Supplementary Note: Stepwise residue replacements in a minibinder against a bacterial DUF3791 domain-containing protein

The target is a bacterial DUF3791 domain-containing protein, possibly shown as a single domain. The starting binder is an 84-residue minibinder.

Target sequence: MSKEGEFFIYLLERYADFKKQKASDILKLWDEADLTKLIYDLYEIYHVERLENAFEDIDILLKERSGLVEA
Starting binder sequence: MKVKISLAVLKKKAKRALRKLEENGVPGEELEEVIEVIDVVEDLEDEDEDDEDSEEYAELLEELIRKLKSAMKVLEAVRRRRRR

The two are predicted to dock like this:
Amino acid sequence: MSKEGEFFIYLLERYADFKKQKASDILKLWDEADLTKLIYDLYEIYHVERLENAFEDIDILLKERSGLVEA
Amino acid sequence: MKVKISLAVLKKKAKRALRKLEENGVPGEELEEVIEVIDVVEDLEDEDEDDEDSEEYAELLEELIRKLKSAMKVLEAVRRRRRR
Repeated sequence: MSKEGEFFIYLLERYADFKKQKASDILKLWDEADLTKLIYDLYEIYHVERLENAFEDIDILLKERSGLVEA
Repeated sequence: MKVKISLAVLKKKAKRALRKLEENGVPGEELEEVIEVIDVVEDLEDEDEDDEDSEEYAELLEELIRKLKSAMKVLEAVRRRRRR
């Protein structure tokens, strides 16, 4: 498995722990929001930052892609 | 389907990268690339939303992401040398 793939799984598992959900459920959520490729492609950024910064980004992106802009 | 990052997240990441590059004493040419990312994002925030679906817009975002990735690679290399 590539370094990008290993980090992606690590990030997924840490995010799932953060949200207290199964990693499989989080991956499904990311796929449904069309975020999986983006998060994978941002390896160069996220692996040199604290994971909490990536969690914040992912939460923002999920909120935006749910079609919710605060009315 | 092209990868689409939101302008808000991209700007957040670019500003953080700039701060980290400055804190680590990285030369100005890398700083200039990140400043360009911020400037372009701010210009895009002022544009009509209808342009956000164009292939040209998607290519521009991909280019900005590439510049940011390059800056993070420099930051990683500098941090390995300093280890403090």

All structures here were computed, and every reported effect rests on how a structure prediction model rated the interface; nothing was measured.

The modelled site was a largely helical target surface with greasy patches (L38, L42, I45, V48, I60, L61) set among acids (D41, E44, E49, E56, D57, E64). In the starting binder, the N-terminal loop lay near L38, E64 and R65. Helix 1 placed V9 on D57, I60 and L61, and directed K12, K13 and R16 at acids. Helix 3 set L68 and M72 against I45, K69 beside E44, and E76 against H47. Each candidate below was built on the parent, meaning the best design up to that point.

1. When K13->I + L68->V were put into the binder, predicted affinity for the target rose, and the candidate became the parent. On helix 1, K13 had formed salt bridges with target E49 and D57; I13 instead packed against L42 and I45. On helix 3, V68 kept the contact L68 had made with I45. R16 gained a salt bridge with D57, while K12 lost its bridges to E56 and D57. A greasy side chain probably suited the L42/I45 patch better than lysine, though the two replacements were not separated.

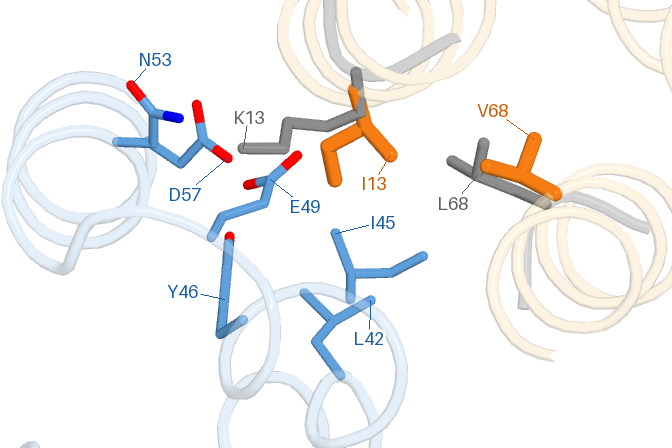
K13->I + L68->V, with target residues L42, I45, Y46, E49, N53 and D57; the old side chains are gray, the new ones orange and the target's residues blue. The close-ups each come from a single predicted structure, whose polar contacts are dashed; the description keeps to bonds found in a majority of the models.

2. By the model's account, M1->N + K4->G appeared to boost binding, and both were carried forward. These positions lie in the N-terminal loop. M1 had made only slight contact with target D34, and N1 made none that was steady. G4 kept the backbone H-bond that K4 had made to R65. The lysine side chain may therefore have been dispensable there, but the contacts do not show where the gain came from.

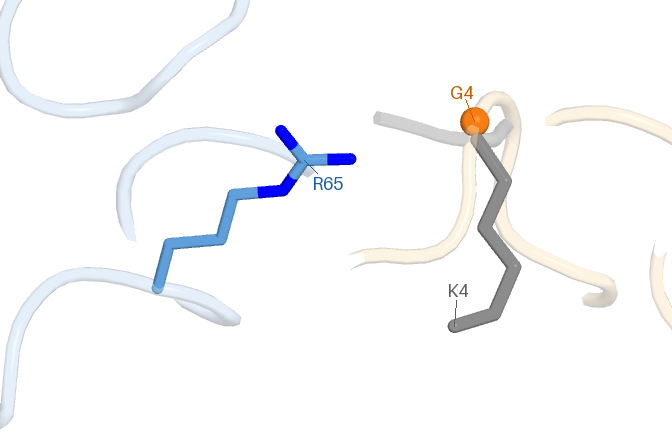
K4->G in the N-terminal loop, with target residue R65.

3. I5->E + K12->S on the binder: predicted binding far down vs. the parent, which was retained. Loop residue I5 had packed against target L38; E5 sat against E64 instead. On helix 1, K12 had rested on I60, and S12 had no steady contact. The backbone H-bond from G4 to R65 also disappeared. Placing an acid beside the acidic E64 was a likely cost, although the loss of K12 may have contributed.

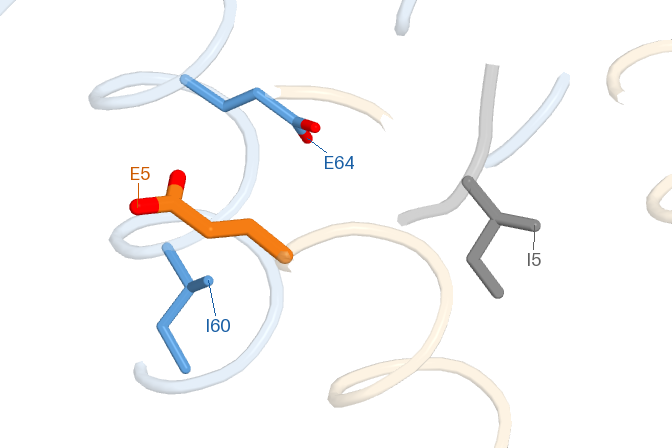
I5->E, with the old binder laid onto the new pose and target residues I60 and E64.

4. R16->I + V68->I in the binder, when compared with the parent, produced much looser predicted binding, so the parent stood. R16, on helix 1, had formed salt bridges with target E49 and D57 and packed on N53. I16 still touched E49 and N53 but could not pair with either acid. On helix 3, I68 packed more firmly on I45 than V68 had. The lost salt bridges plausibly outweighed that added contact.

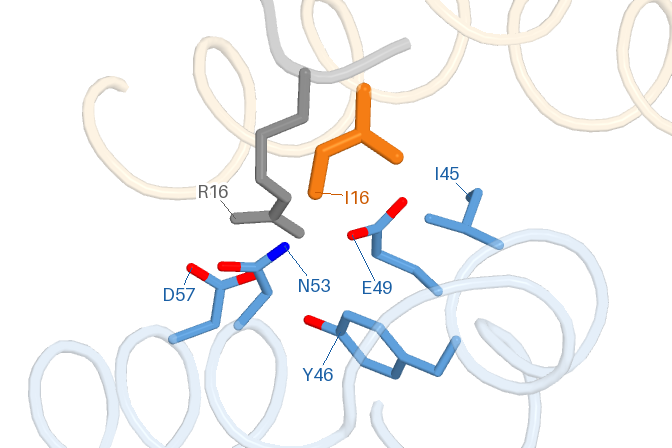
R16->I on helix 1, with target residues I45, Y46, E49, N53 and D57.

5. The verdict on I13->L + R79->K was essentially unchanged predicted binding, and the parent was kept. On helix 1, I13 had packed on target L42 and I45; L13 packed on I45 and Y46. On helix 3, R79 had only grazed V48, and K79 made no steady contact. Leucine and isoleucine are similar in size and greasiness, which may explain the level result.

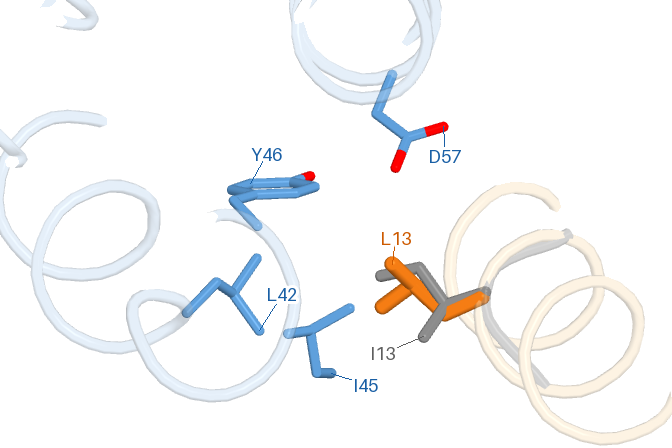
I13->L on helix 1, with target residues L42, I45, Y46 and D57.

6. When N1->M + V68->I were put into the binder, predicted affinity for the target fell, and neither was carried forward. Neither N1 nor M1 had a steady target contact. On helix 3, I68 packed on target I45, which V68 had only brushed, but neighboring I65 lost its contact with L42. The bulkier side chain may have disturbed that neighbor; the contacts alone do not settle it.

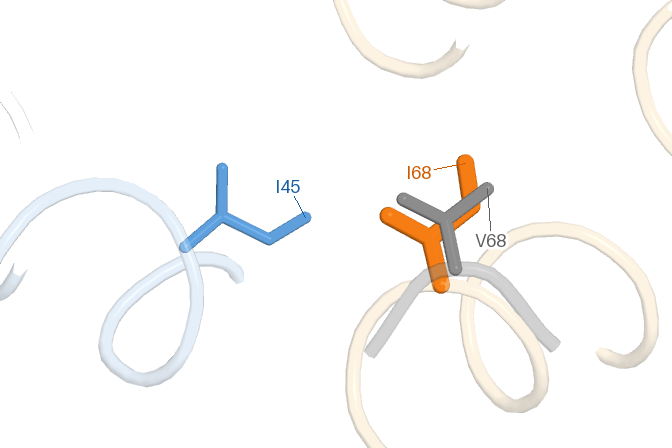
V68->I on helix 3, with target residue I45.

7. By the model's account, R16->K + E76->Q appeared to compromise binding severely, and the parent was retained. On helix 1, K16 kept the packing on target N53 but not R16's salt bridges with E49 and D57. On helix 3, E76 had made an H-bond to H47 and packed on V48; Q76 only skimmed both. K12 regained salt bridges with E56 and D57. Positive charge alone apparently did not restore R16's role, though the change at 76 clouds the comparison.

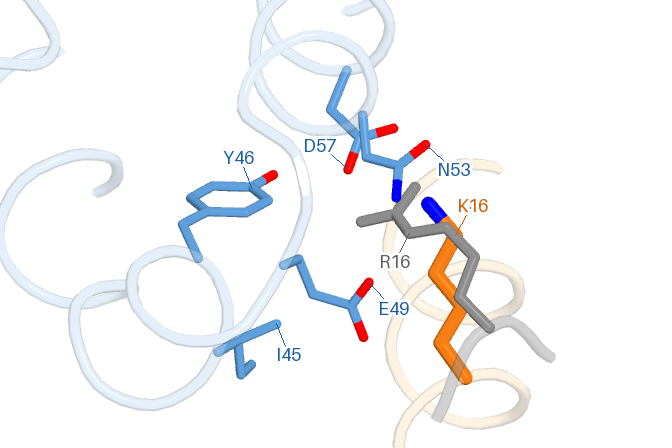
R16->K on helix 1, with target residues I45, Y46, E49, N53 and D57.

8. M72->H + E76->R on the binder: predicted binding down vs. the parent, which remained in place. Both positions are on helix 3. M72 had packed on target I45; H72 reached E44, I45, V48 and E49, with an H-bond to E49. R76 stayed on V48 but lost E76's H-bond to H47. I13 and I65 both came away from L42. Those losses may have outweighed the new histidine contacts.

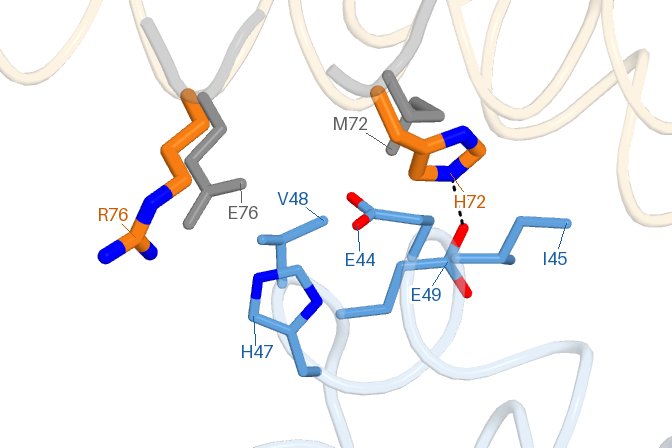
M72->H + E76->R on helix 3, with target residues E44, I45, H47, V48 and E49.

9. S6->R + M72->R in the binder, when compared with the parent, produced looser predicted binding, and the parent was kept. Loop residue S6 had made an H-bond to target E64; R6 formed a salt bridge with E64 and an H-bond to the backbone of A33. On helix 3, R72 exchanged M72's packing on I45 for a salt bridge with E44. The pose shifted, however: G4 lost R65, I5 left L38, and K69 lost its H-bond to the backbone of D41. The new charge pairs probably did not repay that disruption.

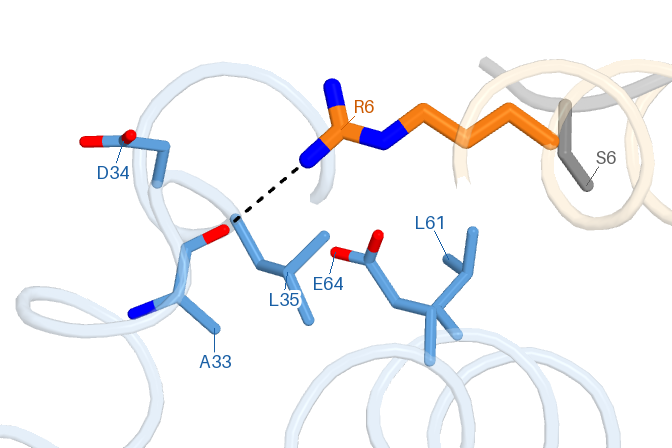
S6->R in the N-terminal loop, with target residues A33, D34, L35, L61 and E64.

10. The verdict on K69->L + R79->T was about equal predicted binding, so the parent stood. On helix 3, K69 had made an H-bond to the backbone of target D41 and packed on E44 and I45. L69 gave up the H-bond but packed on L42, E44 and I45. T79 made no steady contact, where R79 had barely met V48. Added greasy contact may have offset the lost H-bond.

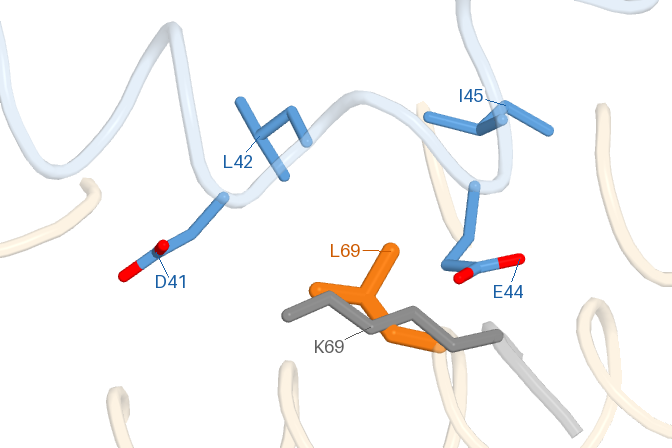
K69->L on helix 3, with target residues D41, L42, E44 and I45.

11. When S6->T + D51->S were put into the binder, predicted affinity for the target fell sharply, and the parent was retained. Loop residue S6 had made an H-bond to target E64; T6 merely grazed L61. G4 lost its backbone H-bond to R65, and I5 moved from L38 to E64. Position 51, in another loop, had no steady contact before or after. The weakened N-terminal loop contacts are the likeliest reason.

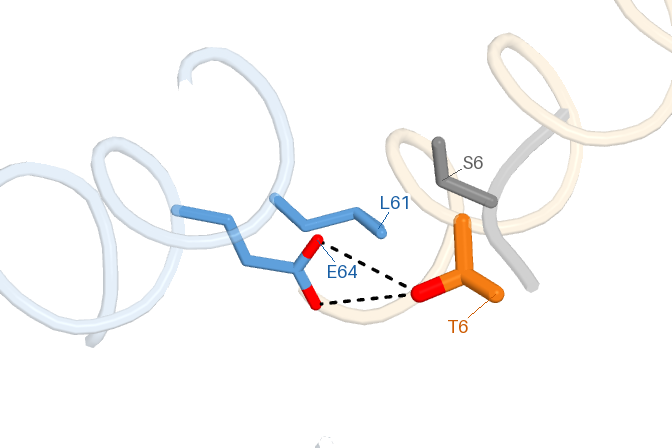
S6->T in the N-terminal loop, with target residues L61 and E64.

12. By the model's account, K69->R + M72->H appeared to compromise binding severely, and neither was adopted. On helix 3, R69 kept all of K69's contacts: the H-bond to the backbone of target D41 and the packing on E44 and I45. H72 held I45 and added V48 and E49, including an H-bond to E49. Only I13's contact with L42 was lost. That seems too little to explain so large a drop.

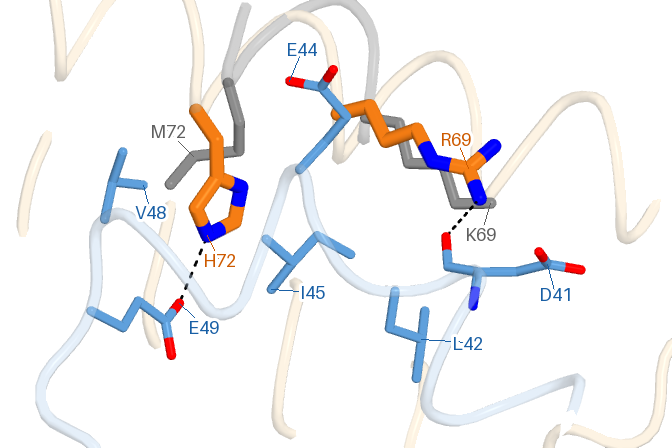
K69->R + M72->H on helix 3, with target residues D41, L42, E44, I45, V48 and E49.

13. S6->N + R16->K on the binder: predicted binding far down vs. the parent, which was kept. In the parent, loop residue S6 made an H-bond to target E64, and helix 1 residue R16 paired with E49 and D57 while packing on N53. The model could not place the new complex with confidence, so no replacement contacts can be described. Disturbing two polar anchors together may have been costly, but their shares are unknown.

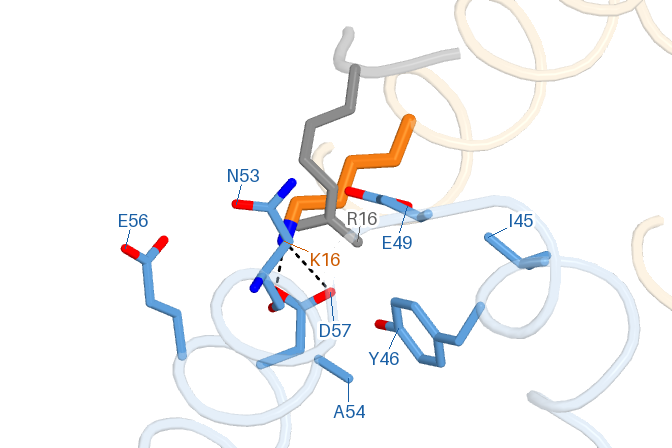
R16->K on helix 1, with target residues I45, Y46, E49, N53, A54, E56 and D57.

14. V3->G + E30->T in the binder, when compared with the parent, produced tighter predicted binding, and the candidate became the new parent. Loop residue V3 had made only slight contact with target R65; G3 formed a backbone H-bond to D34. Position 30, on helix 2, had no steady contact before or after. Losing the side chain may have let the loop backbone approach D34, though any contribution from E30->T remains open.

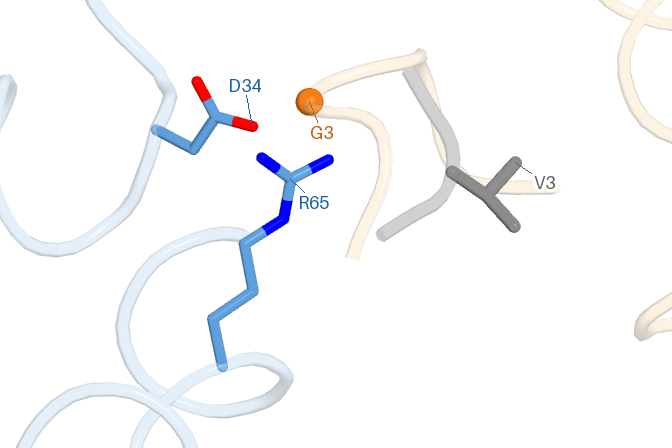
V3->G, with the old binder laid onto the new pose and target residues D34 and R65.

15. The verdict on S6->T + I65->L was reduced predicted binding, and the parent stayed. T6 kept the H-bond to target E64 and also packed on it. On helix 3, L65 stayed on L42, as I65 had been, while K69 lost its contact with L42. With most contacts preserved, the listed changes do not clearly explain the fall.

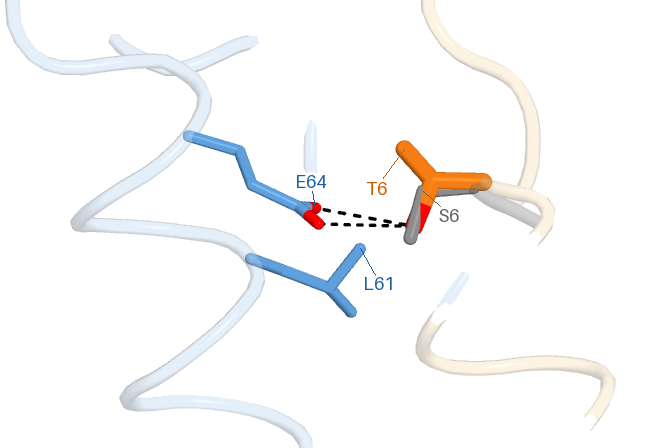
S6->T in the N-terminal loop, with target residues L61 and E64.

16. When I5->F + R16->S were put into the binder, predicted affinity for the target fell sharply, and neither was carried forward. Loop residue I5 had packed on target L38, and helix 1 residue R16 had paired with E49 and D57 and packed on N53. The resulting pose was too uncertain to read contacts from. Serine carries no charge to pair with the two acids, which probably hurt; the effect of phenylalanine cannot be isolated.

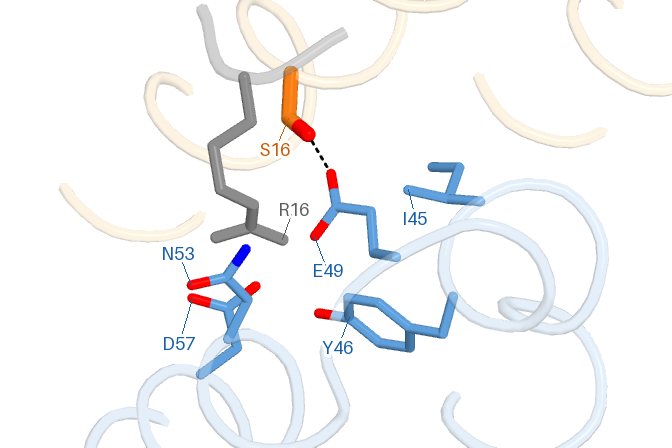
R16->S on helix 1, with target residues I45, Y46, E49, N53 and D57.

The best design overall was the parent established by candidate 14, which carried M1->N, V3->G, K4->G, K13->I, E30->T and L68->V. It was predicted to bind far better than the starting binder, with a confidently modelled interface.

Final binder sequence: NKGGISLAVLKKIAKRALRKLEENGVPGETLEEVIEVIDVVEDLEDEDEDDEDSEEYAELLEELIRKVKSAMKVLEAVRRRRRR

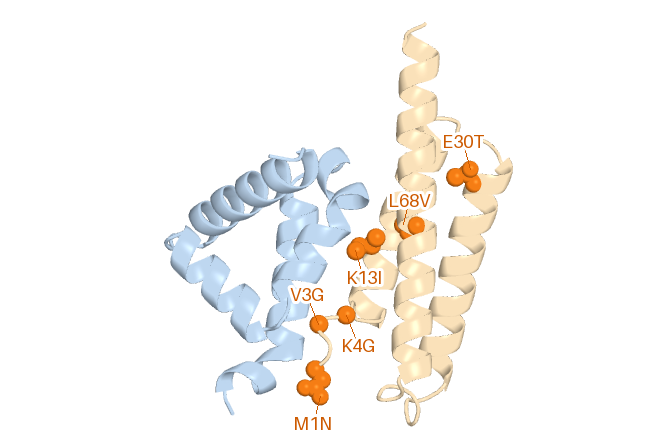
The whole final complex, with the target pale blue, the binder pale orange and the side chains that differ from the start as orange spheres.

Taken together, the predictions favor a binder that combines greasy contacts with a few well-placed polar ones. On helix 1, position 16 favored arginine, paired with target E49 and D57: isoleucine, lysine and serine all appeared in candidates with large predicted losses, though always beside a second replacement. Position 13 favored a mid-sized greasy residue against I45, with isoleucine and leucine about equal.

In the N-terminal loop, glycines at 3 and 4 accompanied predicted gains, with backbone H-bonds to D34 and R65. Position 5 favored isoleucine against L38, and an acid there faced E64 unfavorably. Serine at 6 suited E64; threonine, asparagine and arginine all came in weaker candidates.

On helix 3, E76 was favored for its H-bond to H47, which neither glutamine nor arginine kept. Methionine at 72 was favored over histidine or arginine, even though both gained polar contacts, and valine at 68 over isoleucine despite the latter's firmer packing on I45. Position 69 tolerated lysine or leucine, and position 79 tolerated change. Because replacements came in pairs, these preferences remain provisional. What the predictions advise against most clearly is giving up R16's salt bridges, placing acids beside the target's acids, and trading the contacts of the N-terminal loop for new ones elsewhere.